# A Nanobody against a CopG-Family Ribbon-Helix-Helix Protein

The target is a ribbon-helix-helix protein of the CopG family, from the TACK group of archaea.

Target sequence: MANGKVKVTLNIDEDVIKKSEKILKEKNIPRSRIVESFLHYVGDPHLYCFSCGEKFYVSKAKVCPKCSFVKCTKCKNCSCKLTEQTSGAVFYMRKVYEDLIGGRVK

The binder is a nanobody; residues are numbered sequentially along each chain.

Starting nanobody: QVQLQESGGGLVQPGGSLRLSCAASGSDFIIYIMGWYRQAPGKQRELVAAIAGNGRTFYADSVKGRFTISRDNAKNTVYLQMNSLKPEDTAVYYCTADSMKRLPNYWGQGTQVTVSS

Here is the predicted structure of the unmutated complex.
Amino acid sequence: MANGKVKVTLNIDEDVIKKSEKILKEKNIPRSRIVESFLHYVGDPHLYCFSCGEKFYVSKAKVCPKCSFVKCTKCKNCSCKLTEQTSGAVFYMRKVYEDLIGGRVK
Amino acid sequence: QVQLQESGGGLVQPGGSLRLSCAASGSDFIIYIMGWYRQAPGKQRELVAAIAGNGRTFYADSVKGRFTISRDNAKNTVYLQMNSLKPEDTAVYYCTADSMKRLPNYWGQGTQVTVSS
């Protein structure tokens, strides 16, 4: 059980299933693989540093006390030295990320 | 942990102004991105404005030029100055504190803003 697969039943809007199945078939990707991959991400989310490209896990990152953004675990960069435009882009990408893991994508 | 208390809501005529305040209690106010969301009856909540610890601001397109968010880190307070109010601004306004490591955000109880003649 802990290392095996389980079957789960999901109640999903019919139009969402139809649209996604079309894309998944074109890409030859099983629906269960997509669901498992997303749930894996939700269990331990990560970000990519906008400065050095490092993949880092949010759980391991510290928040900058000056700008309120998470710091890269490798280069320690936050948003303090970013231009207003770049800081805005990072902020809105975070909102997309939050909506995805919070189940608010529509 | 953060607790948020909004104030300053009320009834105002179209074209009028209102200033919302949100007092935060708890540690490390500066590490949070403070913000205001609003929710009209039957609609999803939407981001109105946010402000980072260093004073950078972010606004919804529908309020740019009319609303101004600010924060006073010494008083642990965030403000929303709302000018040129329209009936479509009618909503419950919620103060929020967002740590990038915590989801969902901390939320206040909300304050009603009604724009009506």

Every structure and every effect on binding described here is a model's reasonable guess, not a laboratory measurement, and whether any of these designs really binds is unknown.

1. The first variant carries R to T at position 56, in CDR2, and M to E at position 100, in CDR3. The starting complex is not modelled with confidence, so the old residues' contacts cannot be read. The variant underperforms the start in silico, and the start remains the running best. No reliable contacts emerge for T56 or E100 either, so the structure offers no explanation.

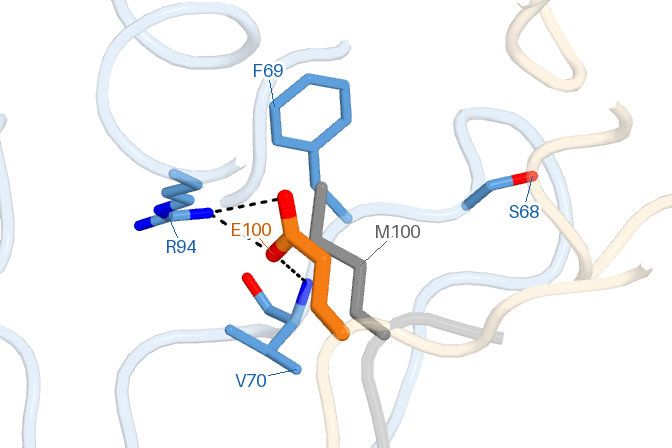
M to E at position 100, near the target's S68, F69, V70 and R94; the old side chain is gray, the new one orange and the target's residues blue. Only one of the repeated predictions is pictured each time, with dashes for its possible hydrogen bonds; a bond that most other predictions lack is treated as absent in the text.

2. Two mutations are made to the start: I to R at position 30, in CDR1, and K to R at position 101, in CDR3. The old contacts are again unreadable. The calculation favors this variant, which becomes the running best. The backbone of R30 now hydrogen-bonds to the target's S68, while R101 rests against the target's V63. Position 101 keeps its positive charge, so charge alone probably does not explain the gain, and the two mutations cannot be separated.

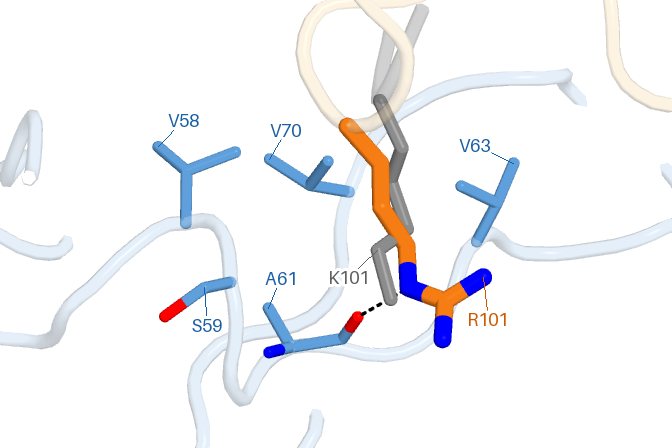
K to R at position 101, with the target's V58, S59, A61, V63 and V70.

3. This variant combines I to W at position 31 and I to K at position 33, both in CDR1, with M to V at position 100. In the running best, I31 only grazes the target's V63 and S68, I33 lies against S68, F69 and F91, and M100 covers L47, V70, R94, Y97 and E98. The variant is expected to be a much weaker binder and is dropped. Its own contacts are not confidently modelled; a likely contributor is the charged lysine replacing a greasy residue beside F69 and F91.

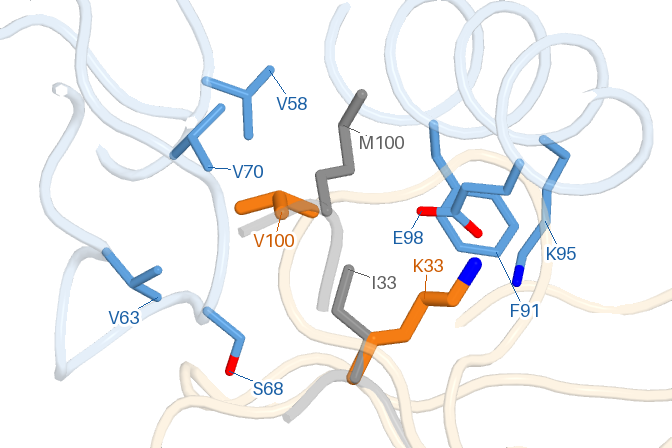
M to V at position 100 and I to K at position 33, laid onto the earlier design's pose, with the target's V58, V63, S68, V70, F91, K95 and E98.

4. Here G becomes L at position 53 and Y becomes H at position 59, both in CDR2, and N becomes S at position 105, in CDR3. The backbones of G53 and Y59 hydrogen-bond to the target's S68 and Y92; N105 sits loosely near E98 and R104. Predicted affinity decreases, so the running best stands. The new contacts are uncertain, and because the old hydrogen bonds come from backbone, the loss has no clear side-chain explanation.

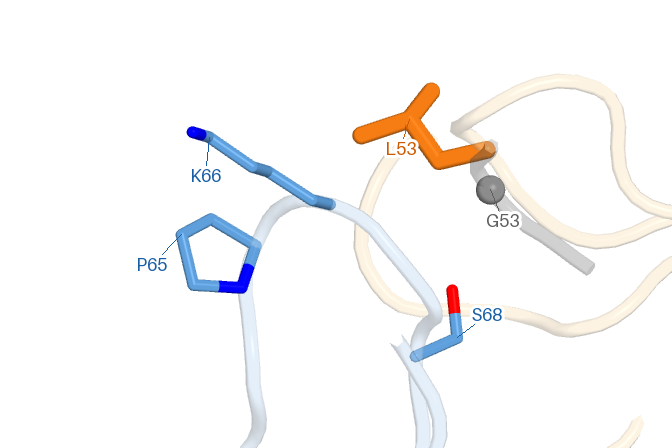
G to L at position 53, with the target's P65, K66 and S68.

5. Three CDR2 mutations come together: A to L at position 50, N to H at position 54 and F to L at position 58. A50 touches the target's F91. N54 shares a backbone-to-backbone hydrogen bond with K66 and lies against K66 and C67, while F58 covers F69, G88, F91 and Y92. The calculation strongly disfavors the variant, and the running best is kept. No new contacts can be trusted. Leucine at 58 lacks the aromatic ring that faces F69, F91 and Y92, which may be part of the cost.

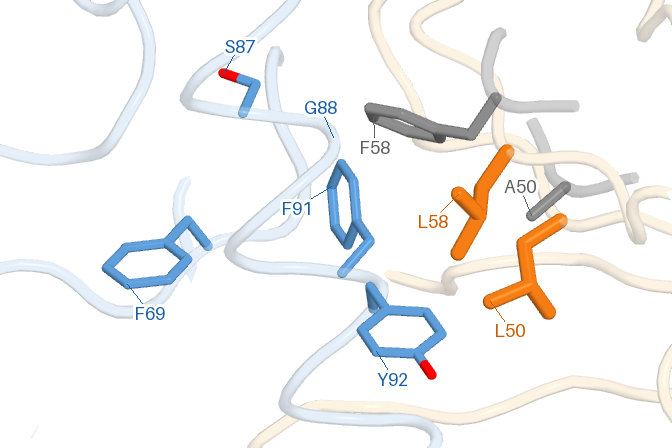
F to L at position 58 and A to L at position 50, with the target's F69, S87, G88, F91 and Y92.

6. The next variant has R to N at position 30, R to D at position 56 and M to S at position 100. R30 offers its backbone hydrogen bond to S68. The R56 side chain hydrogen-bonds to the backbone of the target's S79 and L82 and to S87, and M100 fills the area around L47, V70, R94, Y97 and E98. The variant underperforms by a wide margin in silico and is not carried forward. Its interface is not confidently modelled; small, polar serine probably covers L47 and V70 poorly compared with methionine.

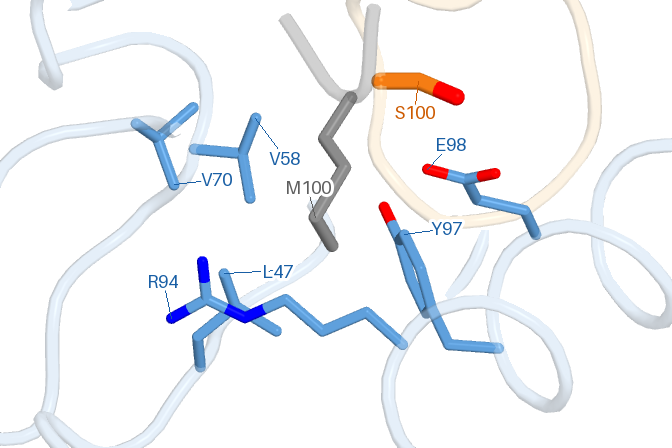
M to S at position 100, laid onto the earlier design's pose, with the target's L47, V58, V70, R94, Y97 and E98.

7. This time I becomes L at position 31, G becomes S at position 53 and R becomes H at position 56. Before the change, I31 makes only slight contact with V63 and S68, G53 gives a backbone hydrogen bond to S68, and R56 bonds to S87 and to the backbone of S79 and L82. The variant outperforms the running best in silico and replaces it. L31 now rests on V63 and P65. S53 keeps its backbone bond and adds side-chain hydrogen bonds to S68 and to the backbone of P65, K66, C67 and S68. H56 keeps a bond to S87 and lies against E84, but loses those to S79 and L82. Serine's small polar side chain plausibly helps at 53, though the three mutations are not separated.

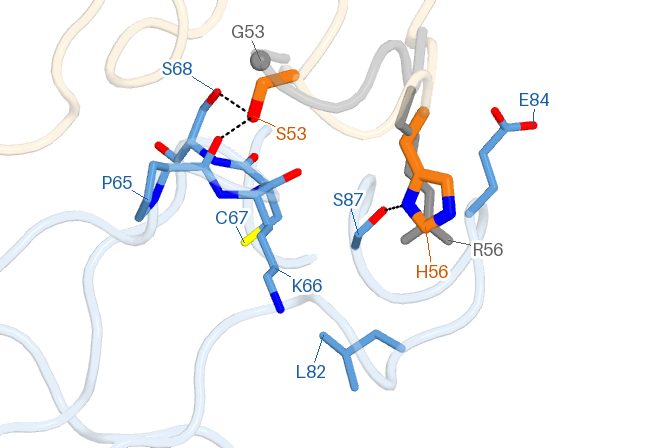
R to H at position 56 and G to S at position 53, with the target's P65, K66, C67, S68, L82, E84 and S87.

8. Y to N at position 32, in CDR1, joins N to S at position 54 and R to I at position 101. Y32 makes a backbone hydrogen bond to S68, and N54 pairs with the backbone of K66 and touches C67. R101 lies along V58 and V63 while its side chain hydrogen-bonds to the backbone of S59 and A61. The variant is expected to be a far weaker binder, and the running best holds. New contacts are unclear, but isoleucine's side chain cannot form the hydrogen bonds that arginine makes.

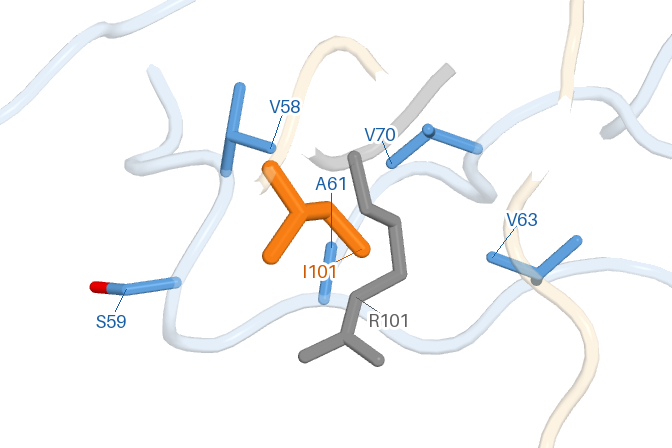
R to I at position 101, with the target's V58, S59, A61, V63 and V70.

9. L to V at position 31 is combined with G to S at position 55 and T to F at position 57, both in CDR2. L31 contacts V63 and P65, G55 is merely close to E84, and T57 hydrogen-bonds to E84 through both backbone and side chain. Predicted affinity drops sharply, and the variant is set aside. V31 keeps its contacts, S55 has no steady partner, and F57 loses both bonds to E84, reaching only the edge of F91. The nanobody also shifts: I33 leaves S68 and F69 for K95, and L47 leaves F91. Phenylalanine's bulk at 57 may contribute to this.

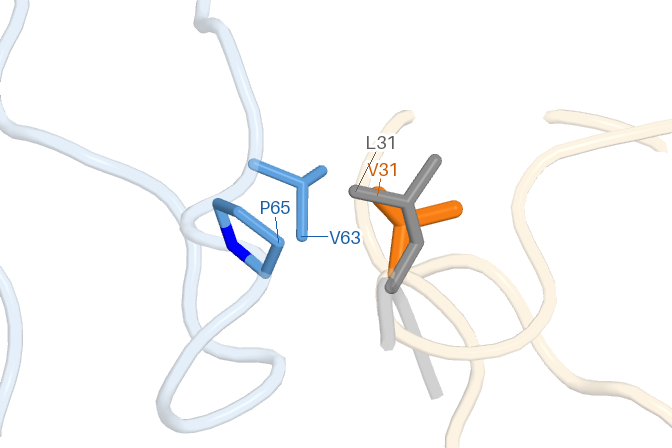
L to V at position 31, with the target's V63 and P65.

10. Two glutamines are introduced, Y to Q at position 32 and A to Q at position 52, in CDR2. Y32 supplies its backbone hydrogen bond to S68; A52 is only lightly in touch with C67, S68 and F69. The calculation disfavors this pair heavily, leaving the running best in place. No dependable contacts replace the old ones. Glutamine is larger and more polar than alanine, which may suit the space near F69 poorly.

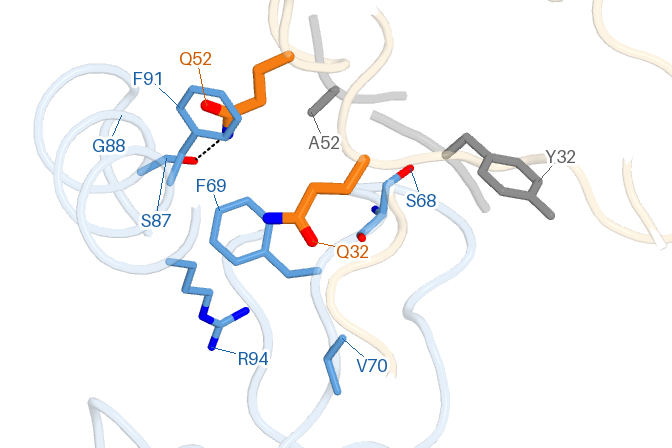
Y to Q at position 32 and A to Q at position 52, with the target's S68, F69, V70, S87, G88, F91 and R94.

11. Y to G at position 32 is paired with S to Q at position 53. Y32 again contributes a backbone hydrogen bond to S68, and S53 holds its network of bonds to S68 and the backbone from P65 to S68. In silico, the variant falls far short of the running best, which is retained. The new contacts are not resolved with confidence; glutamine is polar like serine but longer, so size may be the problem at 53.

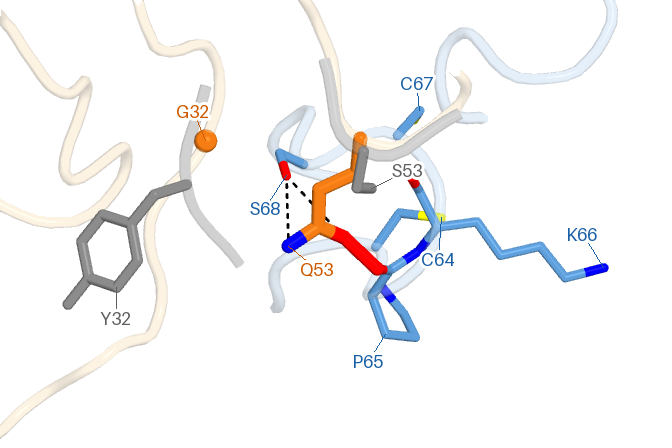
S to Q at position 53 and Y to G at position 32, with the target's C64, P65, K66, C67 and S68.

12. The mutations are A to I at position 50, D to E at position 98, in CDR3, and R to I at position 101. A50 touches F91. The binder's D98 forms a salt bridge with the target's K95 but also sits near the target's E98, a like charge. R101 combines contact with V58 and V63 and hydrogen bonds to the backbone of S59 and A61. Predicted affinity decreases greatly, and nothing is carried forward. I50 and the binder's E98 reproduce the old contacts, and I101 still touches V58 and V63 but without the hydrogen bonds, a plausible part of the loss. L47 and F58 also lose contact with F91.

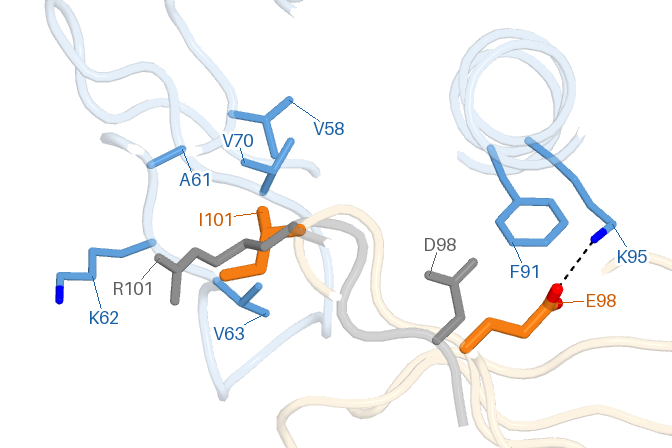
R to I at position 101 and D to E at position 98, with the target's V58, A61, K62, V63, V70, F91 and K95.

13. R to W at position 30 and I to W at position 33 accompany L to E at position 103, in CDR3. R30 contacts P65 and bonds to S68 through its backbone, I33 lies on S68, F69 and F91, and L103 touches E98 and I101. The variant is expected to bind far more weakly than the running best, which survives. Its contacts are not reliably modelled. At 103, a negative charge near the target's own E98 is probably unwelcome.

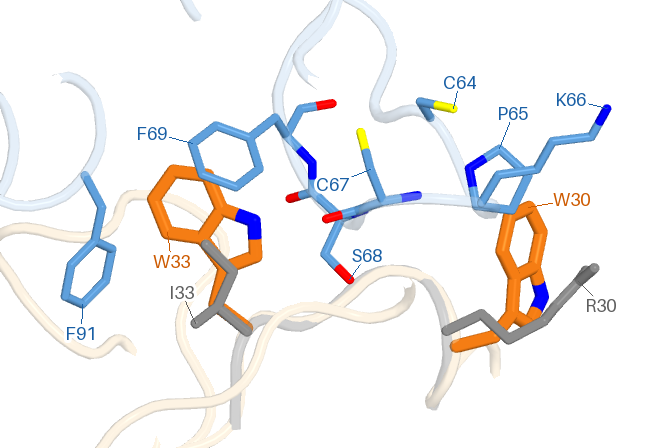
I to W at position 33 and R to W at position 30, laid onto the earlier design's pose, with the target's C64, P65, K66, C67, S68, F69 and F91.

14. H to I at position 56, T to A at position 57 and S to N at position 99, in CDR3, are tried together. H56 lies against E84 and hydrogen-bonds to S87, T57 bonds twice to E84, and S99 only brushes V63 and S68. The calculation disfavors the variant, so the running best is unchanged. I56 still meets E84 but cannot bond to S87 through its side chain, a likely cost. A57 has no steady contact, N99 stays loosely near V63, and the salt bridge from D98 to K95 disappears.

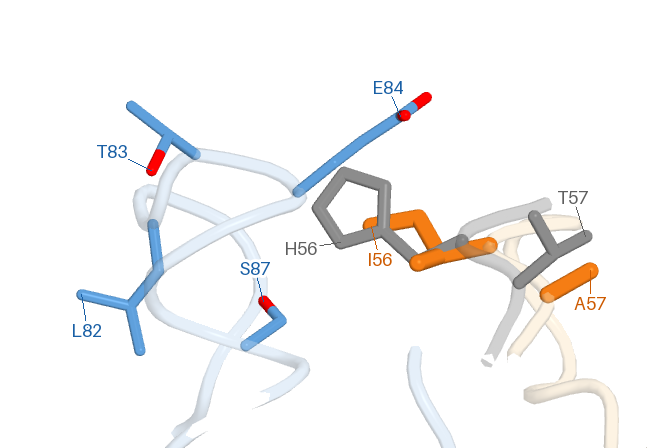
H to I at position 56 and T to A at position 57, with the target's L82, T83, E84 and S87.

15. T to A at position 57 returns, now with D to L at position 98 and R to E at position 102, in CDR3. T57 has its two bonds to E84, D98 its salt bridge to K95 and its unfavorable neighbor E98, and R102 no steady contact. This variant outperforms the running best by a large margin in silico and takes its place. A57 keeps the backbone bond to E84, L98 lightly meets F91, and E102 remains without a partner. L103 gains contact with R94 and Y97. Removing the like charge near the target's E98 may outweigh losing the salt bridge, but the mutations are not isolated.

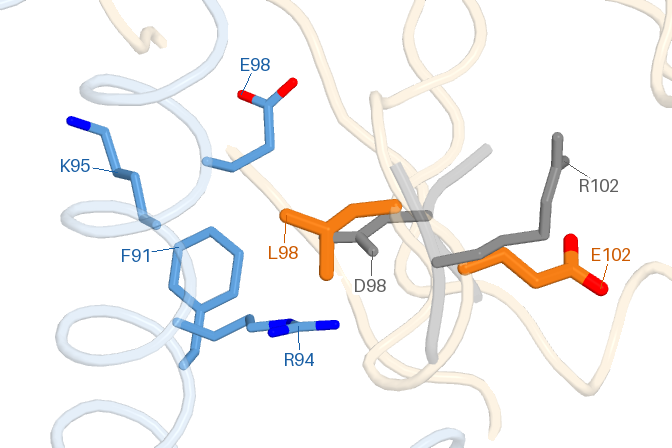
D to L at position 98 and R to E at position 102, with the target's F91, R94, K95 and E98.

16. S to L at position 99 is joined by P to H at position 104, in CDR3. S99 has slight contact with V63, and P104 with E98 and I101. Predicted affinity increases, and the variant becomes the running best. L99 and H104 still make only slight contacts, with V63 and E98. Elsewhere, L98 settles more firmly on F91, I33 regains S68 and L103 reaches L47, while F58 loses F69. The direct contacts of the two new residues do not explain the gain.

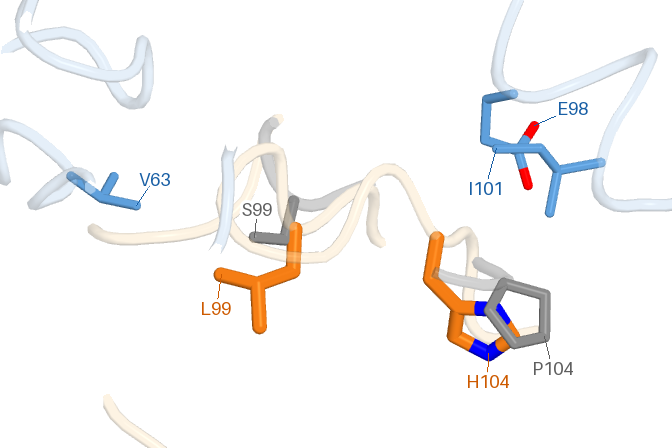
P to H at position 104 and S to L at position 99, with the target's V63, E98 and I101.

This last variant is the overall best, predicted to be a far stronger binder than the start, with a confidently modelled interface.

Final nanobody: QVQLQESGGGLVQPGGSLRLSCAASGSDFRLYIMGWYRQAPGKQRELVAAIASNGHAFYADSVKGRFTISRDNAKNTVYLQMNSLKPEDTAVYYCTALLMRELHNYWGQGTQVTVSS

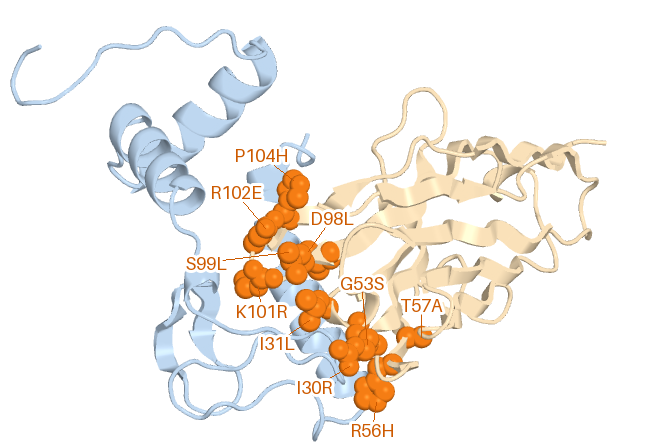
The whole final complex, with the target pale blue, the binder pale orange and the side chains that differ from the start shown as orange spheres.

What the predictions favor is a greasy center with polar edges. At the center, I33, F58, L98, M100 and L103 meet target residues that include F69, V70 and F91. Keep isoleucine at 33, where lysine and tryptophan both appear in losing variants, and methionine at 100, where glutamate, valine and serine do. Phenylalanine at 58 and leucine at 103 also look worth keeping, and leucine at 98 is preferable to an acid beside the target's E98. A50 seems best left small.

Around the loop from V63 to S68, the predictions favor leucine at 31, serine at 53, asparagine at 54 and arginine at 101, which can pair greasy contact with hydrogen bonds. Avoid isoleucine at 101 and long side chains at 53. Y32 is also best kept: its three replacements all accompany large losses, though its backbone contact does not explain why. Near E84 and S87, histidine suits 56; alanine at 57 is tolerated in one combination but not another, while phenylalanine there accompanies a shifted pose. Since nearly every lesson comes from mutations made together, each is a preference to test, not a rule.